# Antibody Fv variants against a Vibrionaceae DUF2190 family protein

Target, a DUF2190 family protein from Vibrionaceae: MRLLATNENLTLTAPSGGVQYGVPLKMGVVLVIPAMTVAEGQPFTGEVQGVFVGFPLKDGDTPNYAGEYAYFDSAASEFTLTKLTAPDDKPVGAFITEHETQALYVPGIL

Starting Fv, with VH and VL each numbered sequentially: VH: QVQLVQSGAEVKKPGASVKVSCKASGYNFTDDLINWMRQAPGQGLEWMGWILPYYDATTYADKFQGRVTFTLDTSISTAYMELSRLRSDDTAVYYCARLELETRTWALDYWGQGTLVTVSS VL: DVVMTQSPLSLPVTLGQPASISCRSSQSLLHASGKNLLHWYLQKPGQSPQLLIYLASNRASGVPDRFSGSGSGTDFTLKISRVEAEDVGVYYCMQSIQLPYTFGQGTKLEIK

Computed backbone of the complex, before any changes:
């Protein structure tokens, strides 16, 4: 077994409806943050891990950014503190504070 | 029933390292934070940092940054705290405690029994 | 860092009498959810700390109703309506609104 490449992003094919820059979606079990806007069927670069700001948060949710699990509601396209049911029942990351900045930590698929 | 069981007391010389274990039972070990605190003889409590086992993610208090390392062995539901370059003022009882995330209390609800580390020349 | 200041630091009490412990923080502990991220712990002699009160006013499981917590923002109070012998120990307040988590200096309650 050997390393072929390291990758914090992927080249993917845009699903039905296309993708928009910075608007997160799930592609299968993978949380993807598009780095560009493209139409359905076109290739795009998607971020699949990192530390993010300016993410869509469910109205009324109030994380303390103290390591709480973050879930992604794939139907509403927003993050939440609230544990969800399948297919969104596994956390996608955690709400954290990085150098006094409230952020979303996305470690990638585990 | 949630339980945190720590390793036994240790006596160390200055400059050595110590590794304290904290074995969790009664809950899903990967779900919640393990926090580490210490208490010098006759003094109050001091937070050292936490580990989130699900992501193997750590945060250290600035005072301990560079001397402390949190690790884990999820196969035996055990967290470890290693403190290096020990000094006599590191003599304290070291505690692990759980911070349950789901209920959103942000409180340390269960504590280990403590591990006395004595540093003397 | 959030500084937590308790008073008194020593609290001798006659059995059956009330006791009151104050905790003041250097910053508001009121979270956007409307919760105060302030907790009270008791460390009995020779034991580890145990959770008494979480989120300023909620009793932890198994904690007698003679313990009550109140306050908001920067000023919090723990009250024991009638002190019993088993209540002896050191009481700590703790904040979890921001890192590092910090504790008060402790209040040693003892029977006089």
């Amino acid at each position: 077994m050997r390393l072929l490449a390291t990758n914090e992003n992927l080249t993917l094919t845009a699903p039905s409806g296309g993708v928009q820059y910075g608007v997160p979606l799930k592609m299968g079990v993978v949380l993807v943050i598009p780095a560009m806007t493209v139409a359905e069927g076109q290739p795009f670069t998607g971020e699949v891990q990192g530390v993010f700001v300016g993410f869509p948060l469910k109205d009324g949710d109030t994380p303390n950014y103290a390591g709480e699990y973050a879930y992604f509601d794939s139907a509403a396209s927003e993050f939440t503190l609230t544990k969800l049911t399948a297919p969104d029942d596994k956390p996608v990351g955690a709400f954290i504070t990085e150098h006094e900045t409230q952020a979303l930590y996305v470690p990638g698929i585990l | 029933q949630v339980q945190l069981v720590q390793s036994g007391a240790e006596v160390k010389k200055p400059g050595a390292s110590v590794k304290v274990s904290c074995k969790a039972s009664g809950y899903n070990f990967t779900d919640d934070l393990i926090n580490w605190m210490r208490q010098a003889p006759g003094q109050g409590l001091e937070w050292m940092g936490w580990i989130l086992p699900y992501y193997d993610a750590t945060t250290y208090a600035d005072k301990f940054q560079g001397r402390v390392t949190f690790t884990l062995d999820t196969s035996i539901s055990t967290a470890y705290m290693e403190l290096s370059r020990l000094r006599s003022d590191d003599t304290a009882v070291y505690y692990c405690a759980r911070l349950e995330l789901e209920t959103r209390t942000w409180a340390l609800d269960y504590w280990g029994q403590g591990t006395l580390v004595t540093v003397s020349s | 860092d959030v500084v937590m200041t308790q008073s008194p630091l020593s609290l001798p009490v006659t059995l059956g009498q009330p006791a009151s412990i104050s905790c003041r923080s250097s910053q508001s502990l009121l979270h956007a959810s409307g919760k105060n991220l302030l907790h009270w712990y008791l460390q009995k002699p020779g034991q580890s700390p145990q959770l008494l009160i979480y989120l300023a006013s909620n009793r932890a499981s198994g904690v007698p109703d003679r313990f009550s917590g109140s306050g908001s923002g920067t000023d919090f109070t723990l009250k024991i309506s009638r002190v019993e012998a088993e209540d002896v120990g050191v009481y700590y307040c703790m904040q979890s609104i921001q890192l590092p988590y910090t504790f008060g200096q402790g209040t040693k309650l003892e029977i006089k």

All structures and binding outcomes here were computed, not measured.

## 1. VH Trp106

Phenylalanine in place of VH Trp106 was predicted to impair binding relative to the starting Fv, the first template. The tryptophan had packed against target Asn64 and Glu68 and hydrogen-bonded to Glu68. The variant could not be placed reliably, but phenylalanine lacks the indole NH needed for that bond, which may explain the loss.

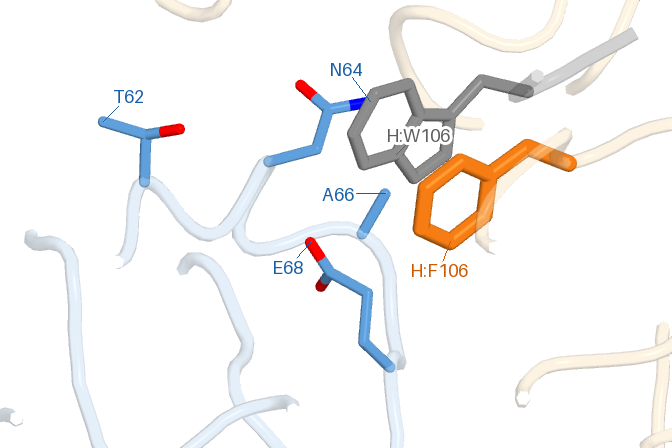
Phenylalanine (orange) in place of VH Trp106 (gray), with target Asn64 and Glu68 (blue). These views use one predicted model apiece and draw its polar contacts as dashes; a bond that most other predictions lack is treated as absent in the text.

## 2. VH Tyr55

Weaker binding was computed for histidine in place of VH Tyr55. The tyrosine had lain against target Tyr69, Gly93 and Pro107 and hydrogen-bonded to the Gly93 backbone. Histidine's contacts were uncertain, though its smaller, more polar ring probably suited this largely nonpolar patch less well.

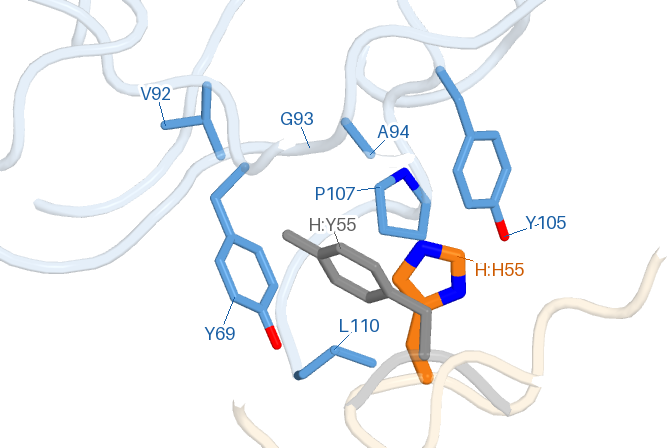
Histidine in place of VH Tyr55, overlaid on the template's pose, with target Tyr69, Gly93 and Pro107.

## 3. VL Ser33

With asparagine in place of VL Ser33, binding was expected to fall. This CDR-L1 serine only grazed target Thr62, and the variant gave no dependable structure, so the contacts did not explain the result.

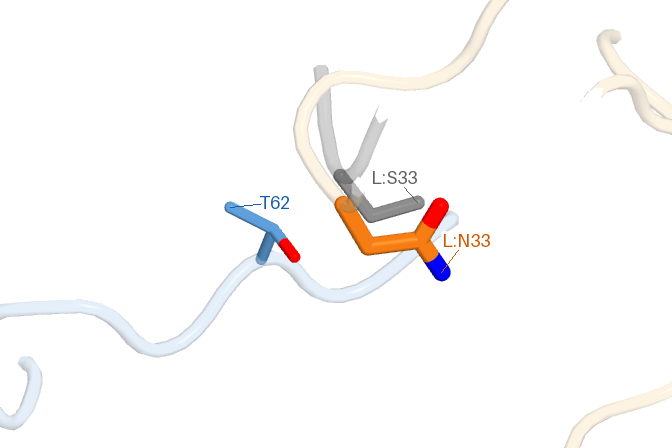
Asparagine in place of VL Ser33, with target Thr62.

## 4. VH Arg104

The variant with aspartate in place of VH Arg104 was predicted to bind less tightly than the template. Arginine had reached from CDR-H3 to target Leu81, touching it and hydrogen-bonding to its backbone. The new arrangement was unresolved, but a short, acidic side chain probably could do neither.

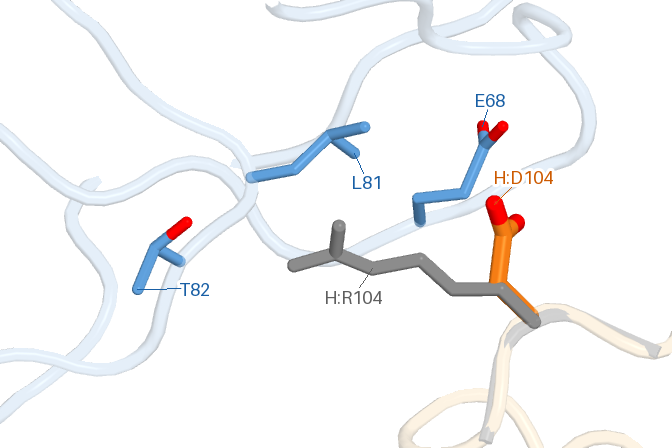
Aspartate in place of VH Arg104, overlaid on the template's pose, with target Glu68, Leu81 and Thr82.

## 5. VH Tyr55 and Leu101

Phenylalanine in place of VH Tyr55, together with asparagine in place of VH Leu101, was modelled as a probable impairment. Both original residues had touched target Tyr69, and the leucine also met target Gly67. The pair removed a hydrogen-bonding hydroxyl and made a nonpolar contact residue polar. No trustworthy pose emerged, and neither substitution could be blamed alone.

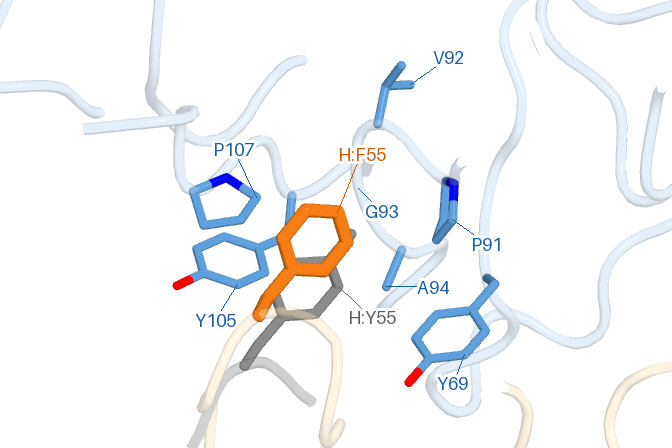
Phenylalanine in place of VH Tyr55, with target Tyr69, Gly93 and Pro107.

## 6. VH Leu52

Arginine in place of VH Leu52 gave weaker computed binding. The leucine had rested against target Tyr69. Where arginine would sit was unclear, but a long, charged side chain was plausibly a poor substitute for that hydrophobic contact.

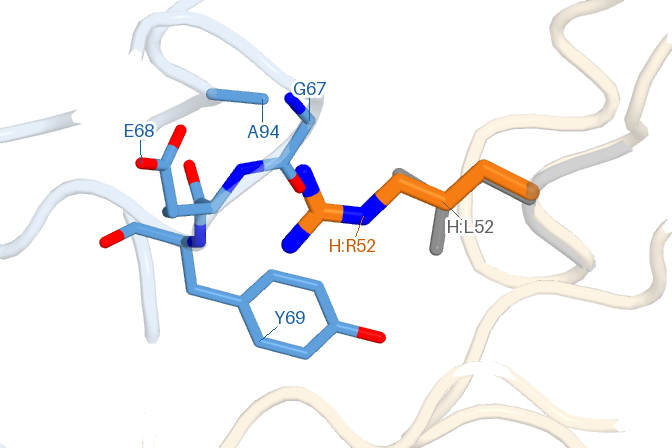
Arginine in place of VH Leu52, overlaid on the template's pose, with target Gly67, Glu68 and Tyr69.

## 7. VH Trp50

For tyrosine in place of VH Trp50, the model expected binding to rise. Tryptophan had only brushed target Ala66, whereas tyrosine packed against both Ala66 and Gly67, suggesting that a less bulky side chain fitted better beside these small residues.

Elsewhere, VH Asp31 traded its backbone hydrogen bond to target Tyr69 for a salt bridge with target Lys83. New hydrogen bonds joined the VH Tyr54 backbone to target Tyr69, and VH Tyr55 to the target Val92 backbone. This variant became the template.

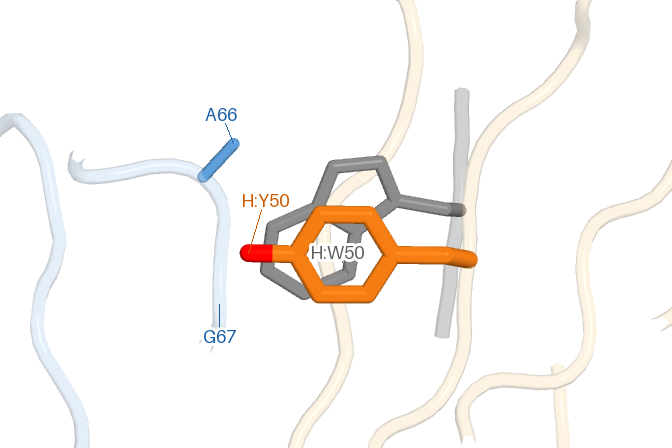
Tyrosine in place of VH Trp50, with target Ala66 and Gly67.

## 8. VH Leu52

The variant with asparagine in place of VH Leu52 was expected to bind less tightly than the template. Asparagine still touched target Tyr69 and added a hydrogen bond to it, while VH Leu33 gained contact with target Gly67. These gains did not account for the decline. Since arginine also fared worse, the position probably favored a nonpolar side chain.

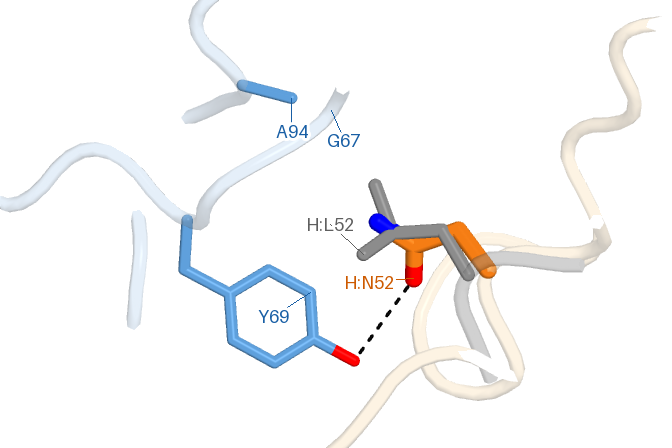
Asparagine in place of VH Leu52, with target Gly67, Tyr69 and Ala94.

## 9. VH Ala57

Leucine in place of VH Ala57 was a large predicted improvement. Alanine had scarcely reached target Tyr105, whereas leucine packed against it, probably burying more of the aromatic ring.

VH Tyr55 also gained packing against target Tyr105 while losing it against Pro91, and VH Tyr50 hydrogen-bonded to the target Gly67 backbone. VH Asp31 exchanged its salt bridge for its earlier backbone bond to target Tyr69, and the VH Tyr54 backbone bond was lost. Leucine was carried forward in the template.

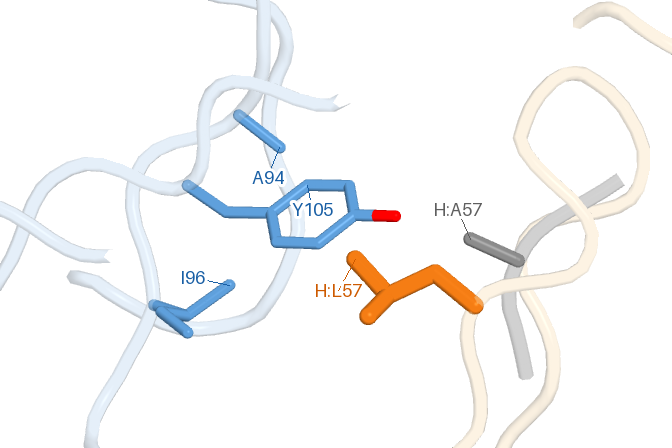
Leucine in place of VH Ala57, with target Ala94, Ile96 and Tyr105.

## 10. VH Leu57

Computed binding weakened with tryptophan in place of VH Leu57. Tryptophan kept the contact with target Tyr105 and extended to target Ile96, so touching more residues was not enough. With leucine ahead of both alanine and tryptophan, the site appeared to suit a medium-sized hydrophobic side chain.

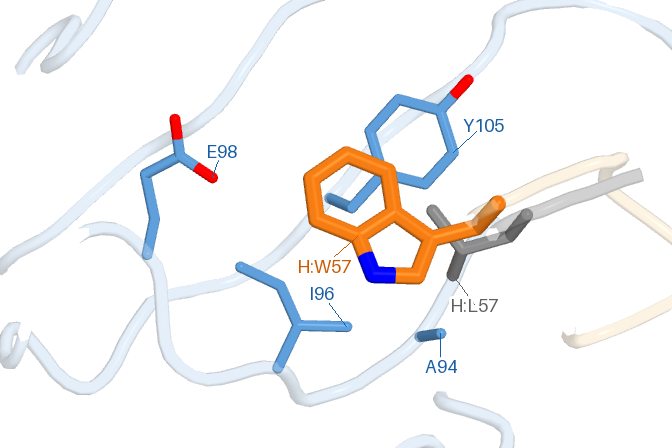
Tryptophan in place of VH Leu57, with target Ile96 and Tyr105.

## 11. VH Thr30 and Tyr55

With methionine in place of VH Thr30 and phenylalanine in place of VH Tyr55, binding was expected to rise. Methionine kept threonine's backbone hydrogen bond to target Tyr69. Phenylalanine gave up hydrogen bonds to the target Pro91 and Gly93 backbones and contact with Tyr105. It packed against target Pro91 and Val92 instead, while retaining Tyr69, Gly93, Pro107 and Leu110.

The VH Asp31 salt bridge and VH Tyr54 backbone bond returned, and Asp31 lost its own backbone bond. VH Arg104 moved its hydrogen bond from target Leu81 to Thr82, and VH Trp106 left target Ala66. A fully nonpolar ring may have suited the patch around VH position 55, but neither substitution was tested alone. Both entered the template.

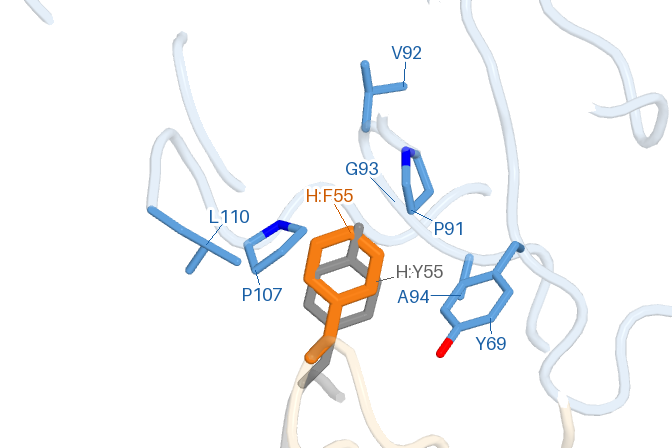
Phenylalanine in place of VH Tyr55, with target Tyr69, Pro91, Val92 and Pro107.

## 12. VL Leu99

The variant with aspartate in place of VL Leu99 was predicted to bind less tightly than the template. This CDR-L3 leucine had touched target Ala66, whereas aspartate made no lasting contact. VH Tyr50 gained a hydrogen bond to the target Ala66 backbone, apparently too little to offset the lost nonpolar packing.

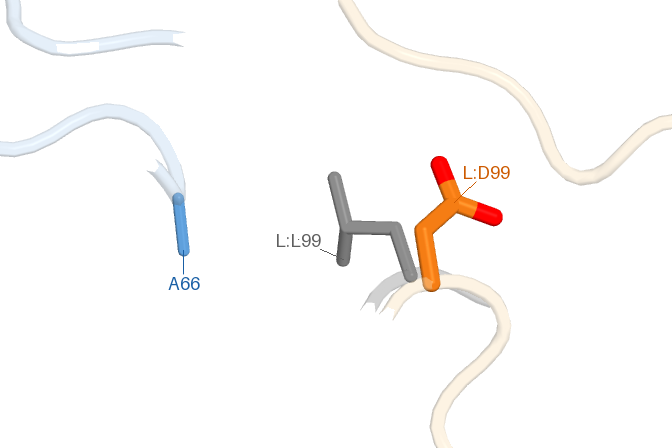
Aspartate in place of VL Leu99, with target Ala66.

## 13. VH Tyr50

Arginine in place of VH Tyr50 was modelled as a probable wash. Tyrosine's packing against target Ala66 and Gly67 and its bond to the Gly67 backbone gave way to a hydrogen bond with the Ala66 backbone. VH Leu52 also gained contact with target Gly67. The two arrangements seemed comparable ways of engaging this stretch, and the template kept tyrosine.

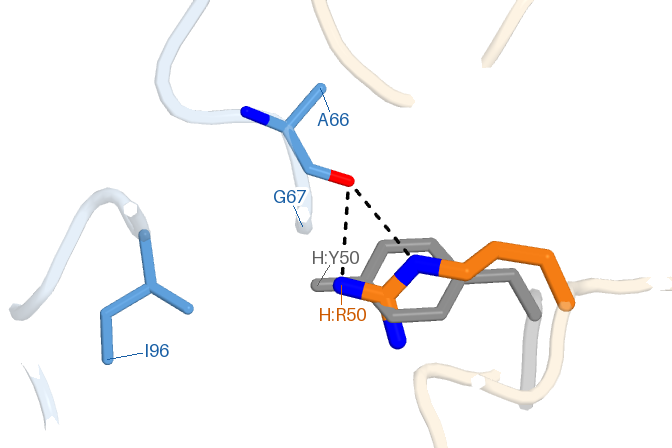
Arginine in place of VH Tyr50, with target Ala66, Gly67 and Ile96.

## 14. VH Leu101

Much weaker binding was computed for threonine in place of VH Leu101. Leucine had spanned target Glu68 and Tyr69, but threonine reached only Glu68. VH Tyr50 lost its bond to target Gly67, although the VL Ile97 backbone gained one to target Asn64. The shorter, more polar side chain probably left target Tyr69 poorly covered, as asparagine may have done in variant 5.

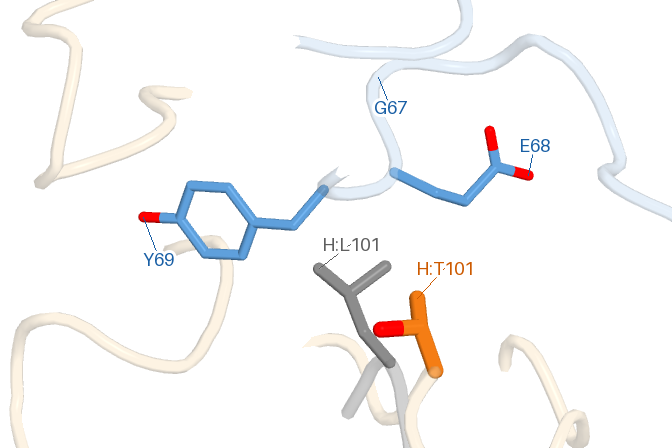
Threonine in place of VH Leu101, with target Gly67, Glu68 and Tyr69.

## 15. VH Pro53 and Phe55

For glutamine in place of VH Pro53 and tyrosine in place of VH Phe55, the model expected binding to fall sharply. Glutamine, like proline, only skimmed target Tyr69. Tyrosine regained hydrogen bonds to the target Pro91 and Gly93 backbones but lost packing against Pro91 and Val92. VH Tyr50 lost its bond to target Gly67, and VL Leu99 its contact with target Ala66. Removing proline may have loosened CDR-H2, though the two effects could not be separated.

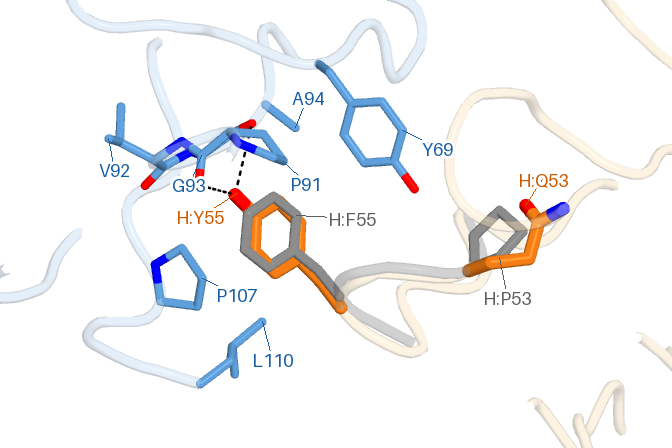
Glutamine and tyrosine in place of VH Pro53 and Phe55, with target Tyr69, Pro91, Val92 and Gly93.

## 16. VH Tyr54 and VL Ser33

The variant with isoleucine in place of VH Tyr54 and aspartate in place of VL Ser33 was predicted to bind far less tightly than the template. Isoleucine still touched target Tyr69 but lost the backbone bond to it and the packing against target Pro91 and Leu110. Aspartate, like serine, hardly met target Thr62.

VH Met30 lost its backbone bond, VH Asp31 its salt bridge, and VH Phe55 its contact with target Val92. Earlier contacts returned between VH Asp31, Arg104 and Trp106 and target Tyr69, Leu81 and Ala66, respectively. Losing the aromatic ring was a plausible cause, but VL position 33 had also been sensitive in variant 3.

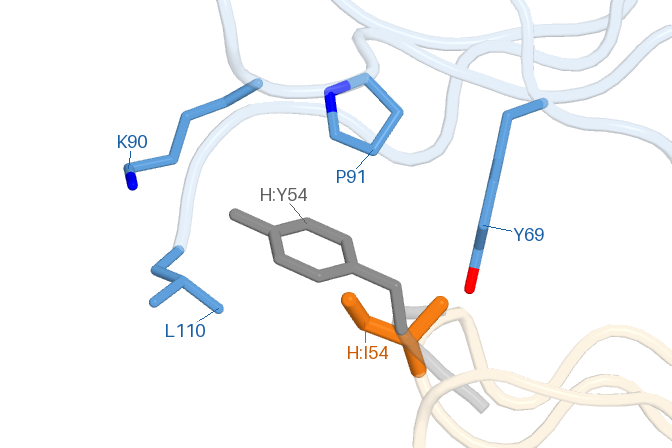
Isoleucine in place of VH Tyr54, with target Tyr69, Pro91 and Leu110.

## 17. VH Met30 and Arg104

Phenylalanine in place of VH Met30, with lysine in place of VH Arg104, was predicted to leave binding about the same. Phenylalanine preserved the backbone bond to target Tyr69. Lysine kept the contact with target Leu81 and the hydrogen bond to Thr82 but lacked arginine's salt bridge with target Asp61, while VH Trp106 gained contact with target Leu81. That bridge may have been dispensable, unless the changes offset each other. The template was retained.

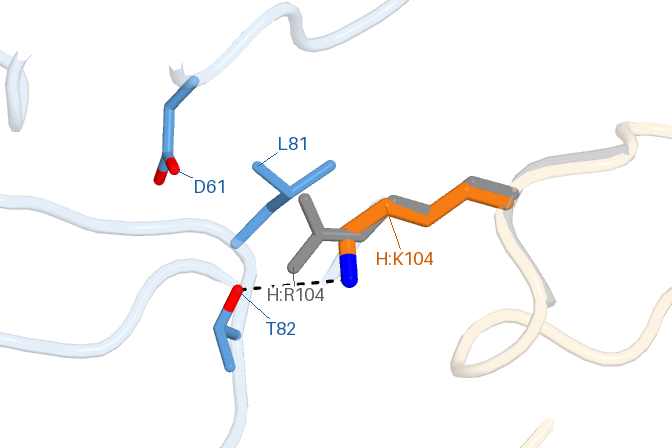
Lysine in place of VH Arg104, with target Asp61, Leu81 and Thr82.

## Final design and target preferences

Variant 11 was the best overall, with far better predicted binding than the starting Fv. It carried methionine in place of Thr30, tyrosine in place of Trp50, phenylalanine in place of Tyr55 and leucine in place of Ala57, all in VH.

Final Fv: VH: QVQLVQSGAEVKKPGASVKVSCKASGYNFMDDLINWMRQAPGQGLEWMGYILPYFDLTTYADKFQGRVTFTLDTSISTAYMELSRLRSDDTAVYYCARLELETRTWALDYWGQGTLVTVSS VL: DVVMTQSPLSLPVTLGQPASISCRSSQSLLHASGKNLLHWYLQKPGQSPQLLIYLASNRASGVPDRFSGSGSGTDFTLKISRVEAEDVGVYYCMQSIQLPYTFGQGTKLEIK

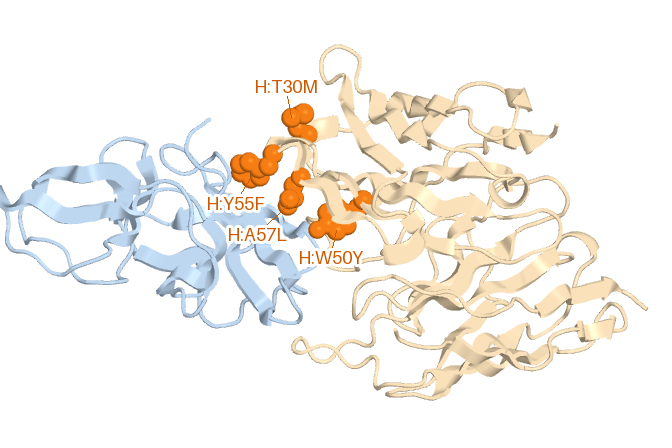
The final complex, with the target pale blue, the Fv pale orange and side chains that differ from the start as orange spheres.

The predictions favored a binder that surrounded target Tyr69 with nonpolar surface: leucines at VH 52 and 101, and aromatic rings at VH 54 and 55 that also reached target Pro91 and Leu110. They preferred a medium-sized hydrophobic residue at VH 57 against target Tyr105. Beside target Ala66, they favored tyrosine or arginine at VH 50 and leucine at VL 99.

At the polar contacts, they favored tryptophan at VH 106 for target Glu68 and a long, basic side chain at VH 104 near target Leu81 and Thr82. VH Asp31 paired with target Lys83, and VL His31, Ala32 and Ser96 met the target loop from Thr62 to Asn64, though none of these was varied.

The predictions argued against polar replacements for the interface leucines, tryptophan at VH 50 or 57, histidine at VH 55 and aspartate at VH 104. They also suggested leaving VL Ser33 and, less certainly, VH Pro53 alone.